Side-chain replacements in a minibinder against Immunity protein 53

The surface that the binder covered was a face of beta strands, with exposed hydrophobic side chains, an acidic patch and an aromatic loop alongside. It belonged to Immunity protein 53 of a polymorphic toxin system from Actinomycetes.

The target sequence: MMDRVIDLDRAAAEIVARAAVWTEVGLGVSPVTWRDGRTAWPYRLENDRALITDPDSLGLRVHGPDGEAELVLVLYRGGWADLDLLIADEIVVEVATVETPDAFGAFLDAVMTRFLGAPSESGTITP

The starting binder, a helical protein of 87 residues: MRELVAELRKALLEVIKELKKSGQKEALEKYREAYDLLVHASNKEDLKKYLAIAREVYAEYKNDEDLLEDASSSESIYYDIEYFLNQ

Here is the predicted structure of the unmutated complex.
Amino acid sequence: MMDRVIDLDRAAAEIVARAAVWTEVGLGVSPVTWRDGRTAWPYRLENDRALITDPDSLGLRVHGPDGEAELVLVLYRGGWADLDLLIADEIVVEVATVETPDAFGAFLDAVMTRFLGAPSESGTITP
Amino acid sequence: MRELVAELRKALLEVIKELKKSGQKEALEKYREAYDLLVHASNKEDLKKYLAIAREVYAEYKNDEDLLEDASSSESIYYDIEYFLNQ
Repeated sequence: MMDRVIDLDRAAAEIVARAAVWTEVGLGVSPVTWRDGRTAWPYRLENDRALITDPDSLGLRVHGPDGEAELVLVLYRGGWADLDLLIADEIVVEVATVETPDAFGAFLDAVMTRFLGAPSESGTITP
Repeated sequence: MRELVAELRKALLEVIKELKKSGQKEALEKYREAYDLLVHASNKEDLKKYLAIAREVYAEYKNDEDLLEDASSSESIYYDIEYFLNQ
């Protein structure tokens, strides 16, 4: 069993604080997925936090505006995150250390910049 | 362990990408399911159970000529994880 390094409920709040902005710019943000550490495999992921007794990890899936790009991120209570990015024809898979909710917020911002940001700072060079 | 699992996720996504291009709908659904099972997997017991299921998917498609190259890549990583788990 993993030690509880990061409070996953506080980490989820970082997603909640940002989700409206992501949706506003056209991203398809799926409901957060939760895994209960008490669930034997094959496990069932839940979207309703109230069904989770002992959260083991939380997941975020985001699709680009046209449905082609995909982001899959999982944060584990042990303080690491799995990040999978499918942008255009490129696949990026990373593992990162994320040990506090504040660090997770910064991580989300960096990841979303990459996901949108192939468009560079804005993704858009305005005329 | 986490690095090996990340390599497996990448290999599965490469197979999924190729299956989307080739339009092999049934194989795509199976490999997508295999990838989805790794999402949130967190310990050795999860991986042991995962490998039993994933090997069934691989066995089903190991002689598929259109998939052989991509399937071989993921199979190699399955064996590496299995070896790690039995240490």

Every complex here was a computed model, and every binding outcome a prediction rather than a measurement. Each round altered the running best, initially the starting binder.

Round 1 made the binder replacements E14→D/K21→A/L37→N. The original residues met the target's I91, D89 and W41, respectively. When these replacements were introduced, the predicted complex was about as tight as before. All of those contacts faded, including the salt bridge to D89, suggesting that they were dispensable.

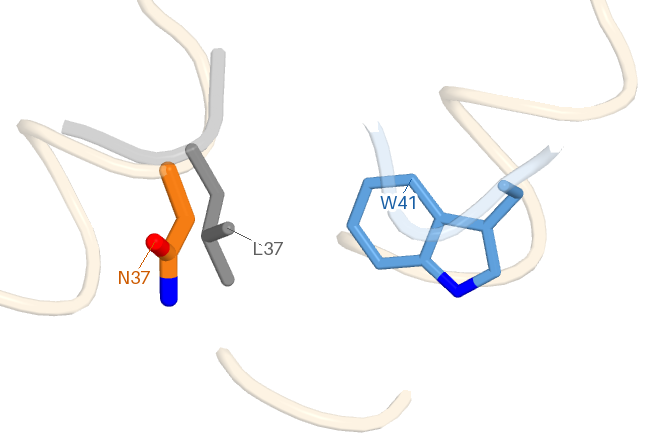
Binder replacement L37→N is shown near target W41, with the old side chain gray, the new one orange and the target blue. The close-ups each come from a single predicted structure, whose polar contacts are dashed; the text follows the consensus of the predictions, so the two can differ.

Round 2 tried K10→L/E14→Q/K49→F, where the old side chains rested on target V93, I91 and W41. What this variant did to predicted binding was essentially nothing. The leucine spanned target I91 and V93, while the phenylalanine kept W41 but lost the hydrogen bond to its backbone, perhaps an even trade.

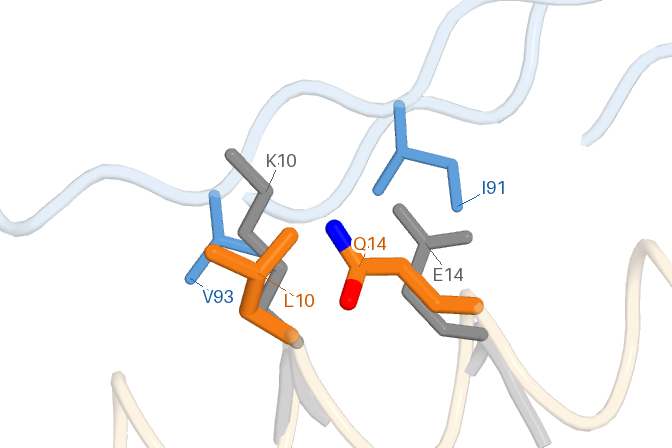
Binder K10→L/E14→Q is shown with target I91 and V93.

In round 3, R32→H/D36→Q/K49→R replaced the salt-bridge partners of target E70 and R61, and the lysine against target W41. The combination was likely neutral for binding, according to the prediction. Both bridges vanished while the new arginine stayed against W41, so those charge pairs probably contributed little overall.

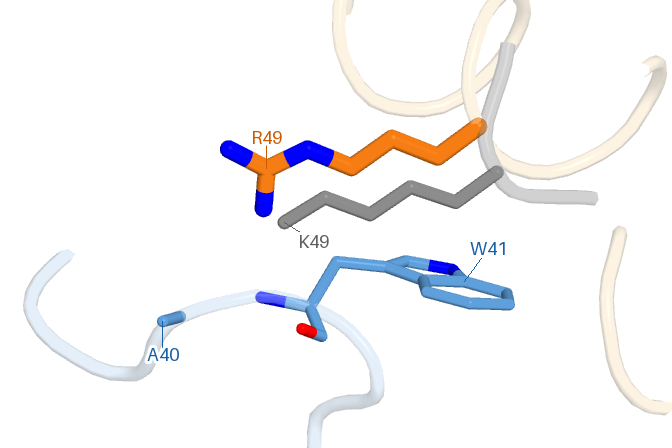
Binder K49→R is shown with target A40 and W41.

Round 4 brought E14→Y/S42→E/K49→W, at positions touching target I91, D56 and W41. Following these replacements, the modeled complex showed unchanged binding. The tryptophan spread across target W41, P42 and Y43. The glutamate paired with target R35 but sat near the like-charged D56, so attraction and repulsion may have canceled.

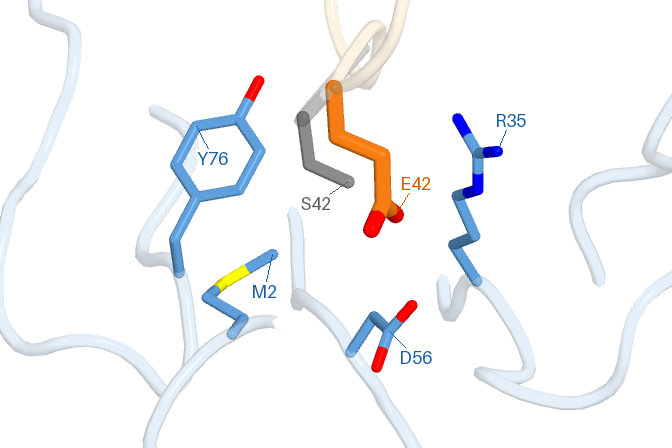
Binder S42→E is shown with target M2, R35, D56 and Y76.

Round 5 tested R9→T/K21→R/R32→H. Binder R9 formed salt bridges with target D82 and D84, and the other two with target D89 and E70. Adding these replacements was expected to make binding weaker. The threonine reached only target V93. Because the D89 bridge survived and R32→H had been tolerated earlier, leaving the acidic patch without its arginine was the likeliest cause.

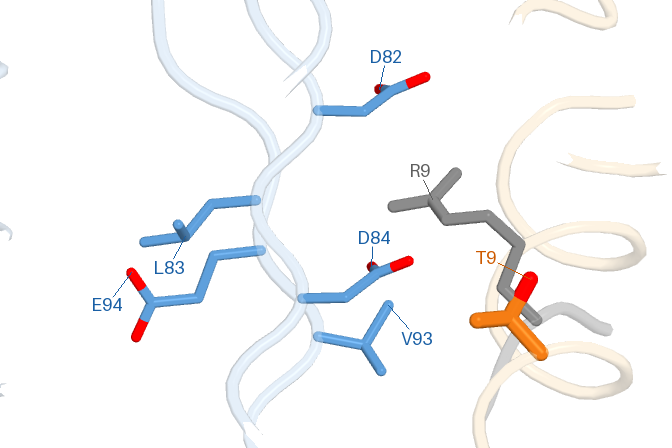
Binder R9→T is shown with target D82, D84 and V93.

Round 6 made R32→A/V39→I/S42→M, replacing residues that contacted target E70, V72 and D56. When they were introduced, the predicted complex was weaker. The alanine made no lasting contact, the isoleucine lost V72, and the methionine lay against D56 without serine's hydrogen bond. Binder A41 also lost its backbone bond to target Y76, suggesting a poorly seated binder loop.

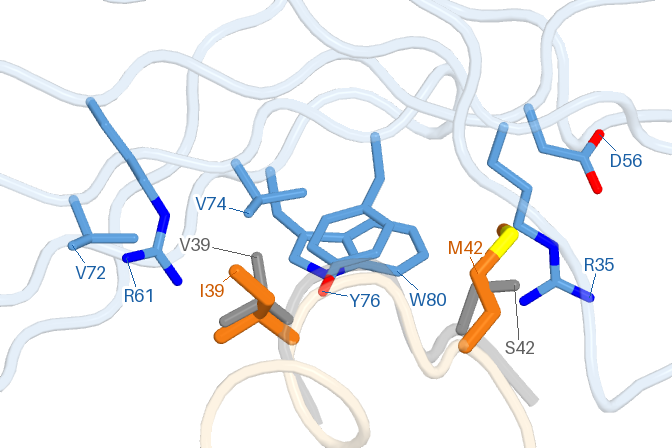
Binder V39→I/S42→M is shown with target R35, D56, V72 and Y76.

Round 7 tried R9→P/L13→I/A41→W. Beside the arginine's salt bridges, binder L13 nestled against target D84, L86 and I91, while the A41 backbone bonded to target Y43 and Y76. What the variant did to predicted binding was reduce it greatly. It could not be placed reliably, so its contacts were unknown. Proline may have disrupted the first helix, or tryptophan crowded the loop.

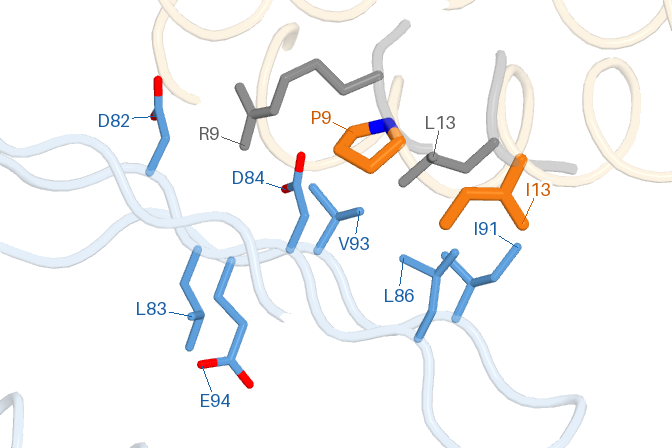
Binder R9→P/L13→I is laid onto the earlier design's pose beside target D82, D84, L86 and I91.

In round 8, R9→D/R32→E/D46→Q replaced the charged partners of the target's acidic patch, E70 and R35. The set was predicted to be strongly detrimental to binding. Again no dependable arrangement emerged. Putting carboxylates opposite acidic target residues plausibly turned attraction into repulsion.

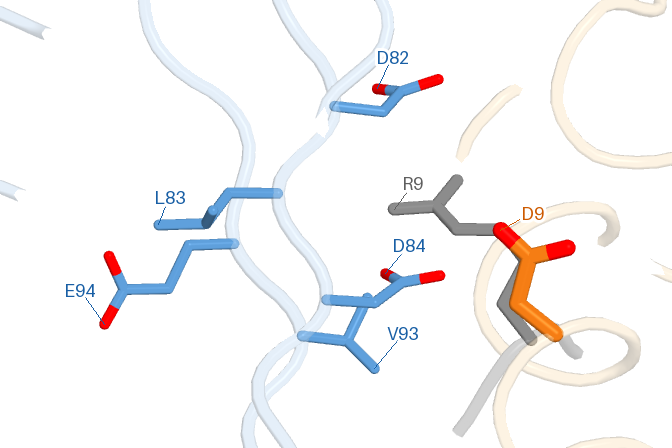
Binder R9→D is shown with target D82, D84 and E94.

Round 9 tested R2→K/A6→K/H40→S. Binder R2 lay against target W80 and V95, A6 grazed target V93, and H40 occupied a pocket whose lining included target T33, Y43, L45, S57 and V74. Following the replacements, the modeled complex showed essentially unchanged binding. Binder K2 disengaged, K6 met target V93, and S40 hydrogen-bonded to target W41. Either these gains compensated, or histidine had earned little from the pocket.

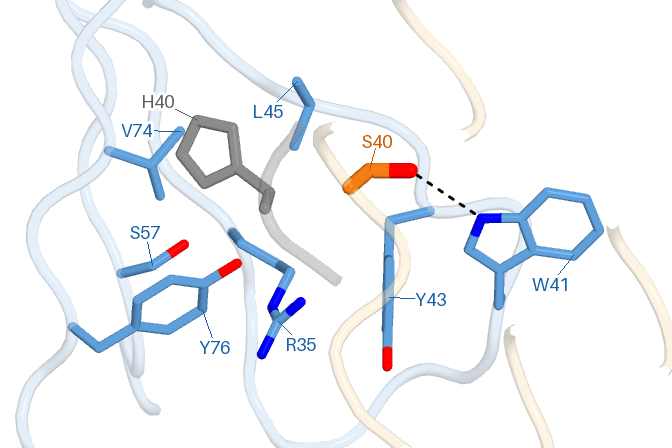
Binder H40→S is shown with target R35, W41, Y43, L45 and S57.

Round 10 brought K10→L/L13→N/L37→R. The lysine touched target V93, and the leucines covered target L86 and I91, and W41, respectively. Adding these replacements was expected to weaken binding. Binder L10 gained contacts, R37 left W41, and N13 stayed against L86 and I91. A polar amide probably suited that greasy patch poorly, though the arginine may have shared the blame.

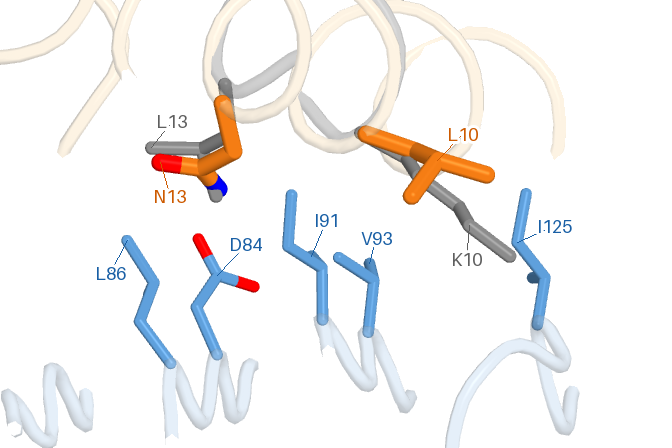
Binder K10→L/L13→N is shown with target L86, I91, V93 and I125.

Round 11 made R2→Q/E14→I/D36→L, at positions contacting target W80 and V95, I91, and R61. When these were introduced, the computed complex was weaker. The isoleucine kept I91, but the glutamine only brushed W80 and the R61 salt bridge disappeared. Similar losses had been tolerated separately, so the contacts offered no clear explanation.

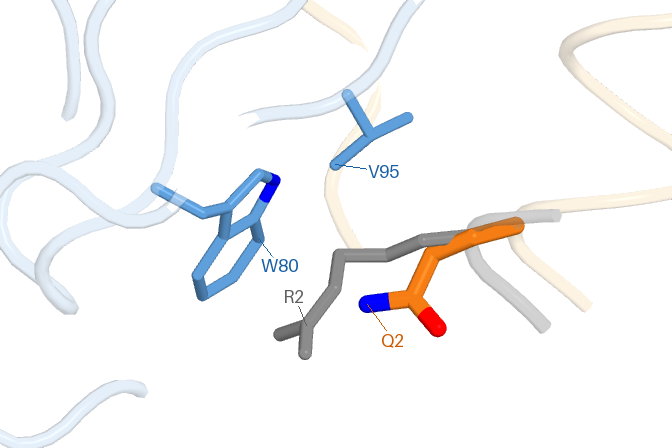
Binder R2→Q is shown with target W80 and V95.

Round 12 tried A6→I/R32→Q/L37→Q. The alanine skimmed target V93 and V95, the arginine paired with target E70, and the leucine leaned on target W41. What the variant did to predicted binding was reduce it. The isoleucine settled onto both valines, binder Q37 kept W41, and the lost E70 bridge had seemed dispensable before, leaving this result unexplained.

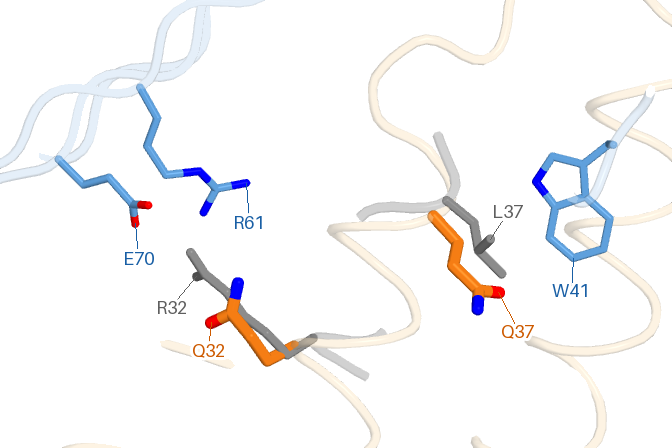
Binder R32→Q/L37→Q is shown with target W41, R61 and E70.

Round 13, still on the starting binder, tested V39→L/H40→Y/Y50→N. The valine touched target V72, the histidine sat in the pocket, bonding to target T33 and S57, and binder Y50 had no lasting partner. The combination was predicted to be beneficial for binding, and it became the running best.

Binder L39 now reached both V72 and V74 of the target. Y40 filled the pocket and hydrogen-bonded to the backbone of target G59, while N50 bonded to target W41 and Y43. Tyrosine's longer reach plausibly let it combine ring packing with a new polar anchor, although no replacement was tested alone.

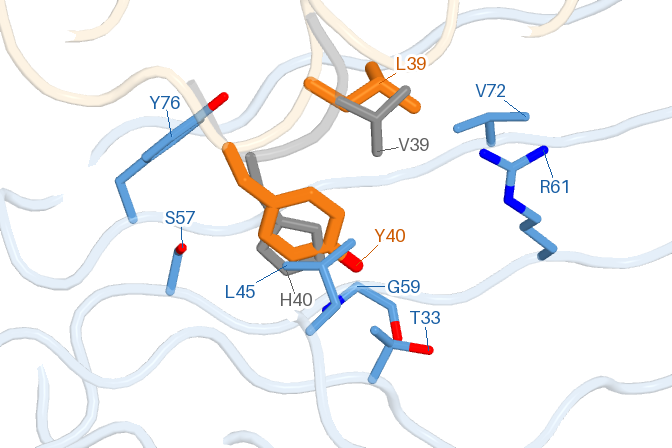
Binder V39→L/H40→Y is shown with target T33, L45, S57, G59 and V72.

Round 14 added A41→V/L67→I/A71→I to that design. Binder A41 now only grazed target R35, Y43 and Y76, and the other two, in the fourth helix, made no persistent target contact. Following these replacements, the modeled complex showed improved binding, and all three were carried forward. Backbone hydrogen bonds formed from binder V41 to target Y76 and from binder L37 to target Y43. Valine may have steadied the loop, or the isoleucines may have helped through the binder's fold.

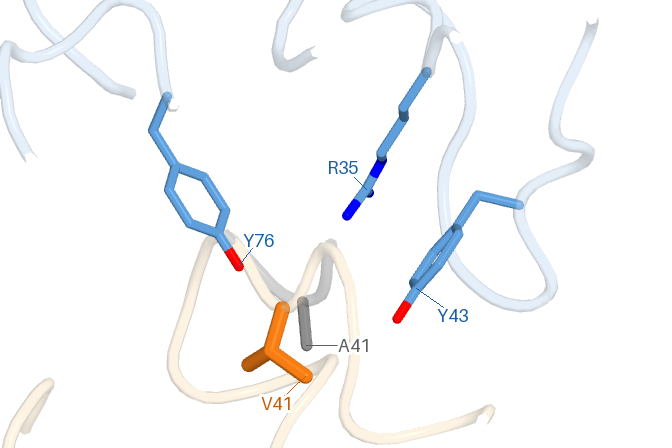
Binder A41→V is shown with target R35, Y43 and Y76.

Round 15 made L37→K/D64→N/Y78→D. Of the old residues, only L37 engaged the target, through its backbone bond to Y43. Adding these replacements to the new running best was expected to make binding weaker. None of the new residues held the target, and that bond was lost. Because lysine has the same backbone, a shift in the binder's shape or seating seemed plausible.

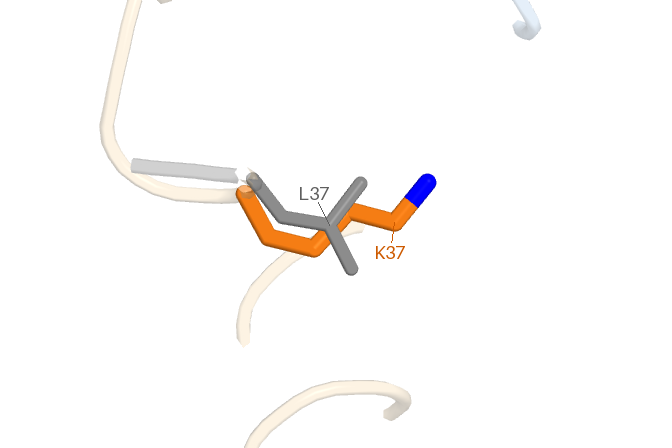
Binder L37→K is shown with no target residue near enough to draw.

Round 16 tried A6→V/Y40→L/D46→V. The alanine skimmed target V93, the tyrosine filled the pocket, and the aspartate paired with target R35. When these were introduced, the predicted complex was far weaker. Both valines found nonpolar contacts, but the salt bridge was gone, and the leucine no longer reached target T33, S57, G59 or V74. An underfilled pocket and the lost charge pair could both have mattered.

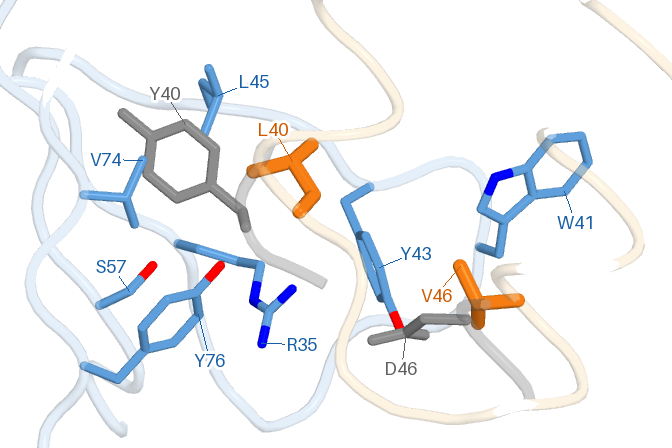
Binder Y40→L/D46→V is shown with target R35, W41, Y43 and L45.

In round 17, L13→F/L39→N/K49→V replaced residues covering target L86 and I91, V72 and V74, and W41. What this variant did to predicted binding was reduce it sharply. The phenylalanine kept its patch and the valine kept W41, but the asparagine left V72 and bonded to target S57, while binder Y40 lost target S57 and L58. A polar residue at position 39 may have unseated its neighbor, though phenylalanine's bulk could also have hurt.

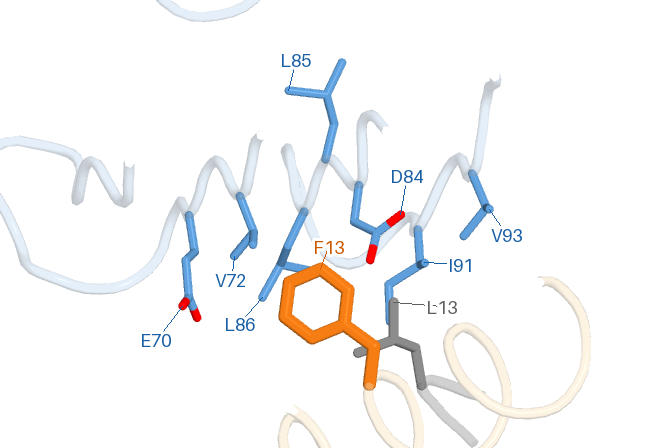
Binder L13→F is shown with target E70, D84, L86 and I91.

Round 18 tested Y35→F/Y40→S/N50→Y. The old side chains hydrogen-bonded to target D84, the G59 backbone, and W41 and Y43, respectively. Relative to the running best, the set was predicted to be highly detrimental. All those bonds disappeared, and the serine and new tyrosine contacted W41 instead. Serine had stood in for histidine without evident cost, so the drop probably reflected surrendering the later gains at positions 40 and 50, perhaps along with the Y35 hydroxyl.

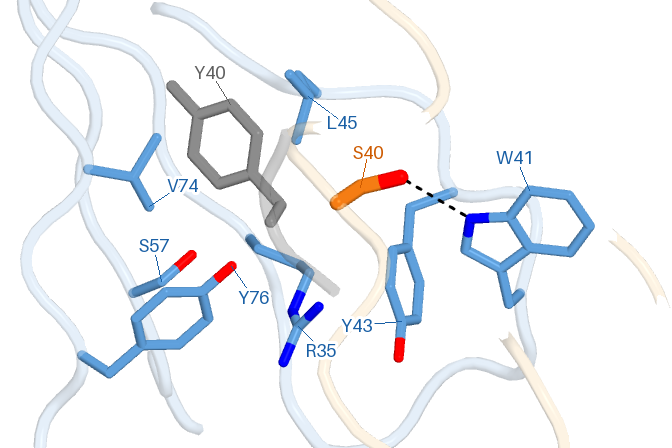
Binder Y40→S is shown with target R35, W41, Y43, L45 and S57.

Round 19 brought E3→T/L39→A/D46→E. Binder E3 had no regular partner, L39 covered target V72 and V74, and D46 paired with target R35. Following the replacements, the modeled complex showed impaired binding. Glutamate preserved the salt bridge, but alanine scarcely reached V74, and binder Y40 lost its bond to target G59. Leucine again appeared to help seat the tyrosine.

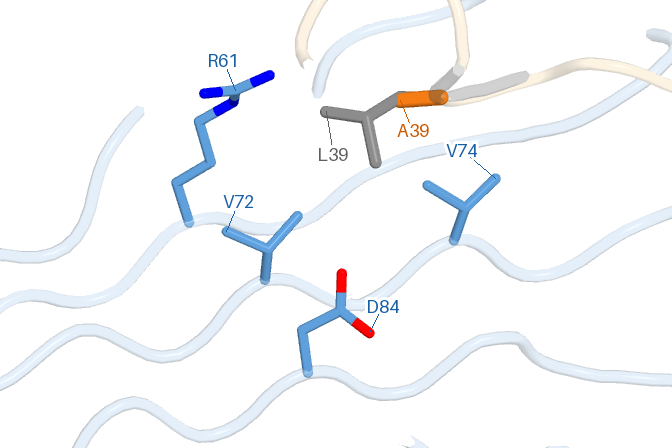
Binder L39→A is shown with target R61, V72, V74 and D84.

The best design overall came from round 14 and carried V39→L/H40→Y/A41→V/Y50→N/L67→I/A71→I. Its interface was modeled with confidence, and its predicted binding was far better than the starting binder's.

Its sequence: MRELVAELRKALLEVIKELKKSGQKEALEKYREAYDLLLYVSNKEDLKKNLAIAREVYAEYKNDEDILEDISSSESIYYDIEYFLNQ

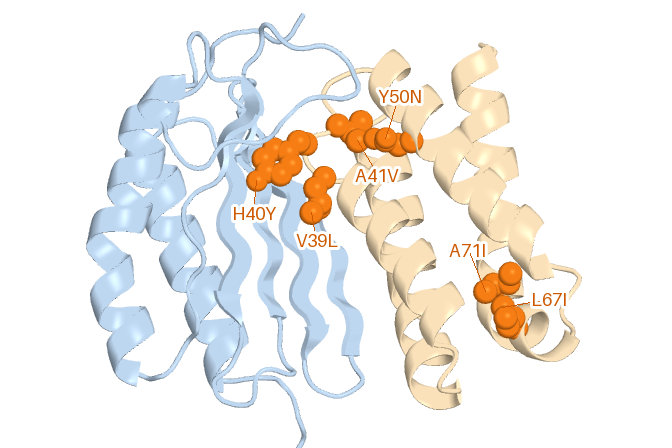
The whole final complex is shown with the target pale blue, the binder pale orange and the side chains that differ from the start as orange spheres.

So what did this target want? The predictions favored a binder loop with tyrosine at position 40, filling the pocket and reaching the backbone of target G59, and leucine at 39, covering target V72 and V74. They also favored asparagine at 50, bonding to target W41 and Y43, and valine at 41 with isoleucines at 67 and 71, though these gains came in groups. On the first helix, they favored arginine at 9 against target D82 and D84, and leucine at 13 against target L86 and I91. The best design also kept Y35 bonded to target D84 and an acid at 46 facing target R35.

Binder positions 10, 14, 21 and 49 appeared more forgiving. The predictions went against designs that removed the positive charge at 9, put polar side chains at 13 or 39, or shrank L39 or Y40, and extra hydrophobic contact at positions 6 or 10 was not enough to improve predicted binding.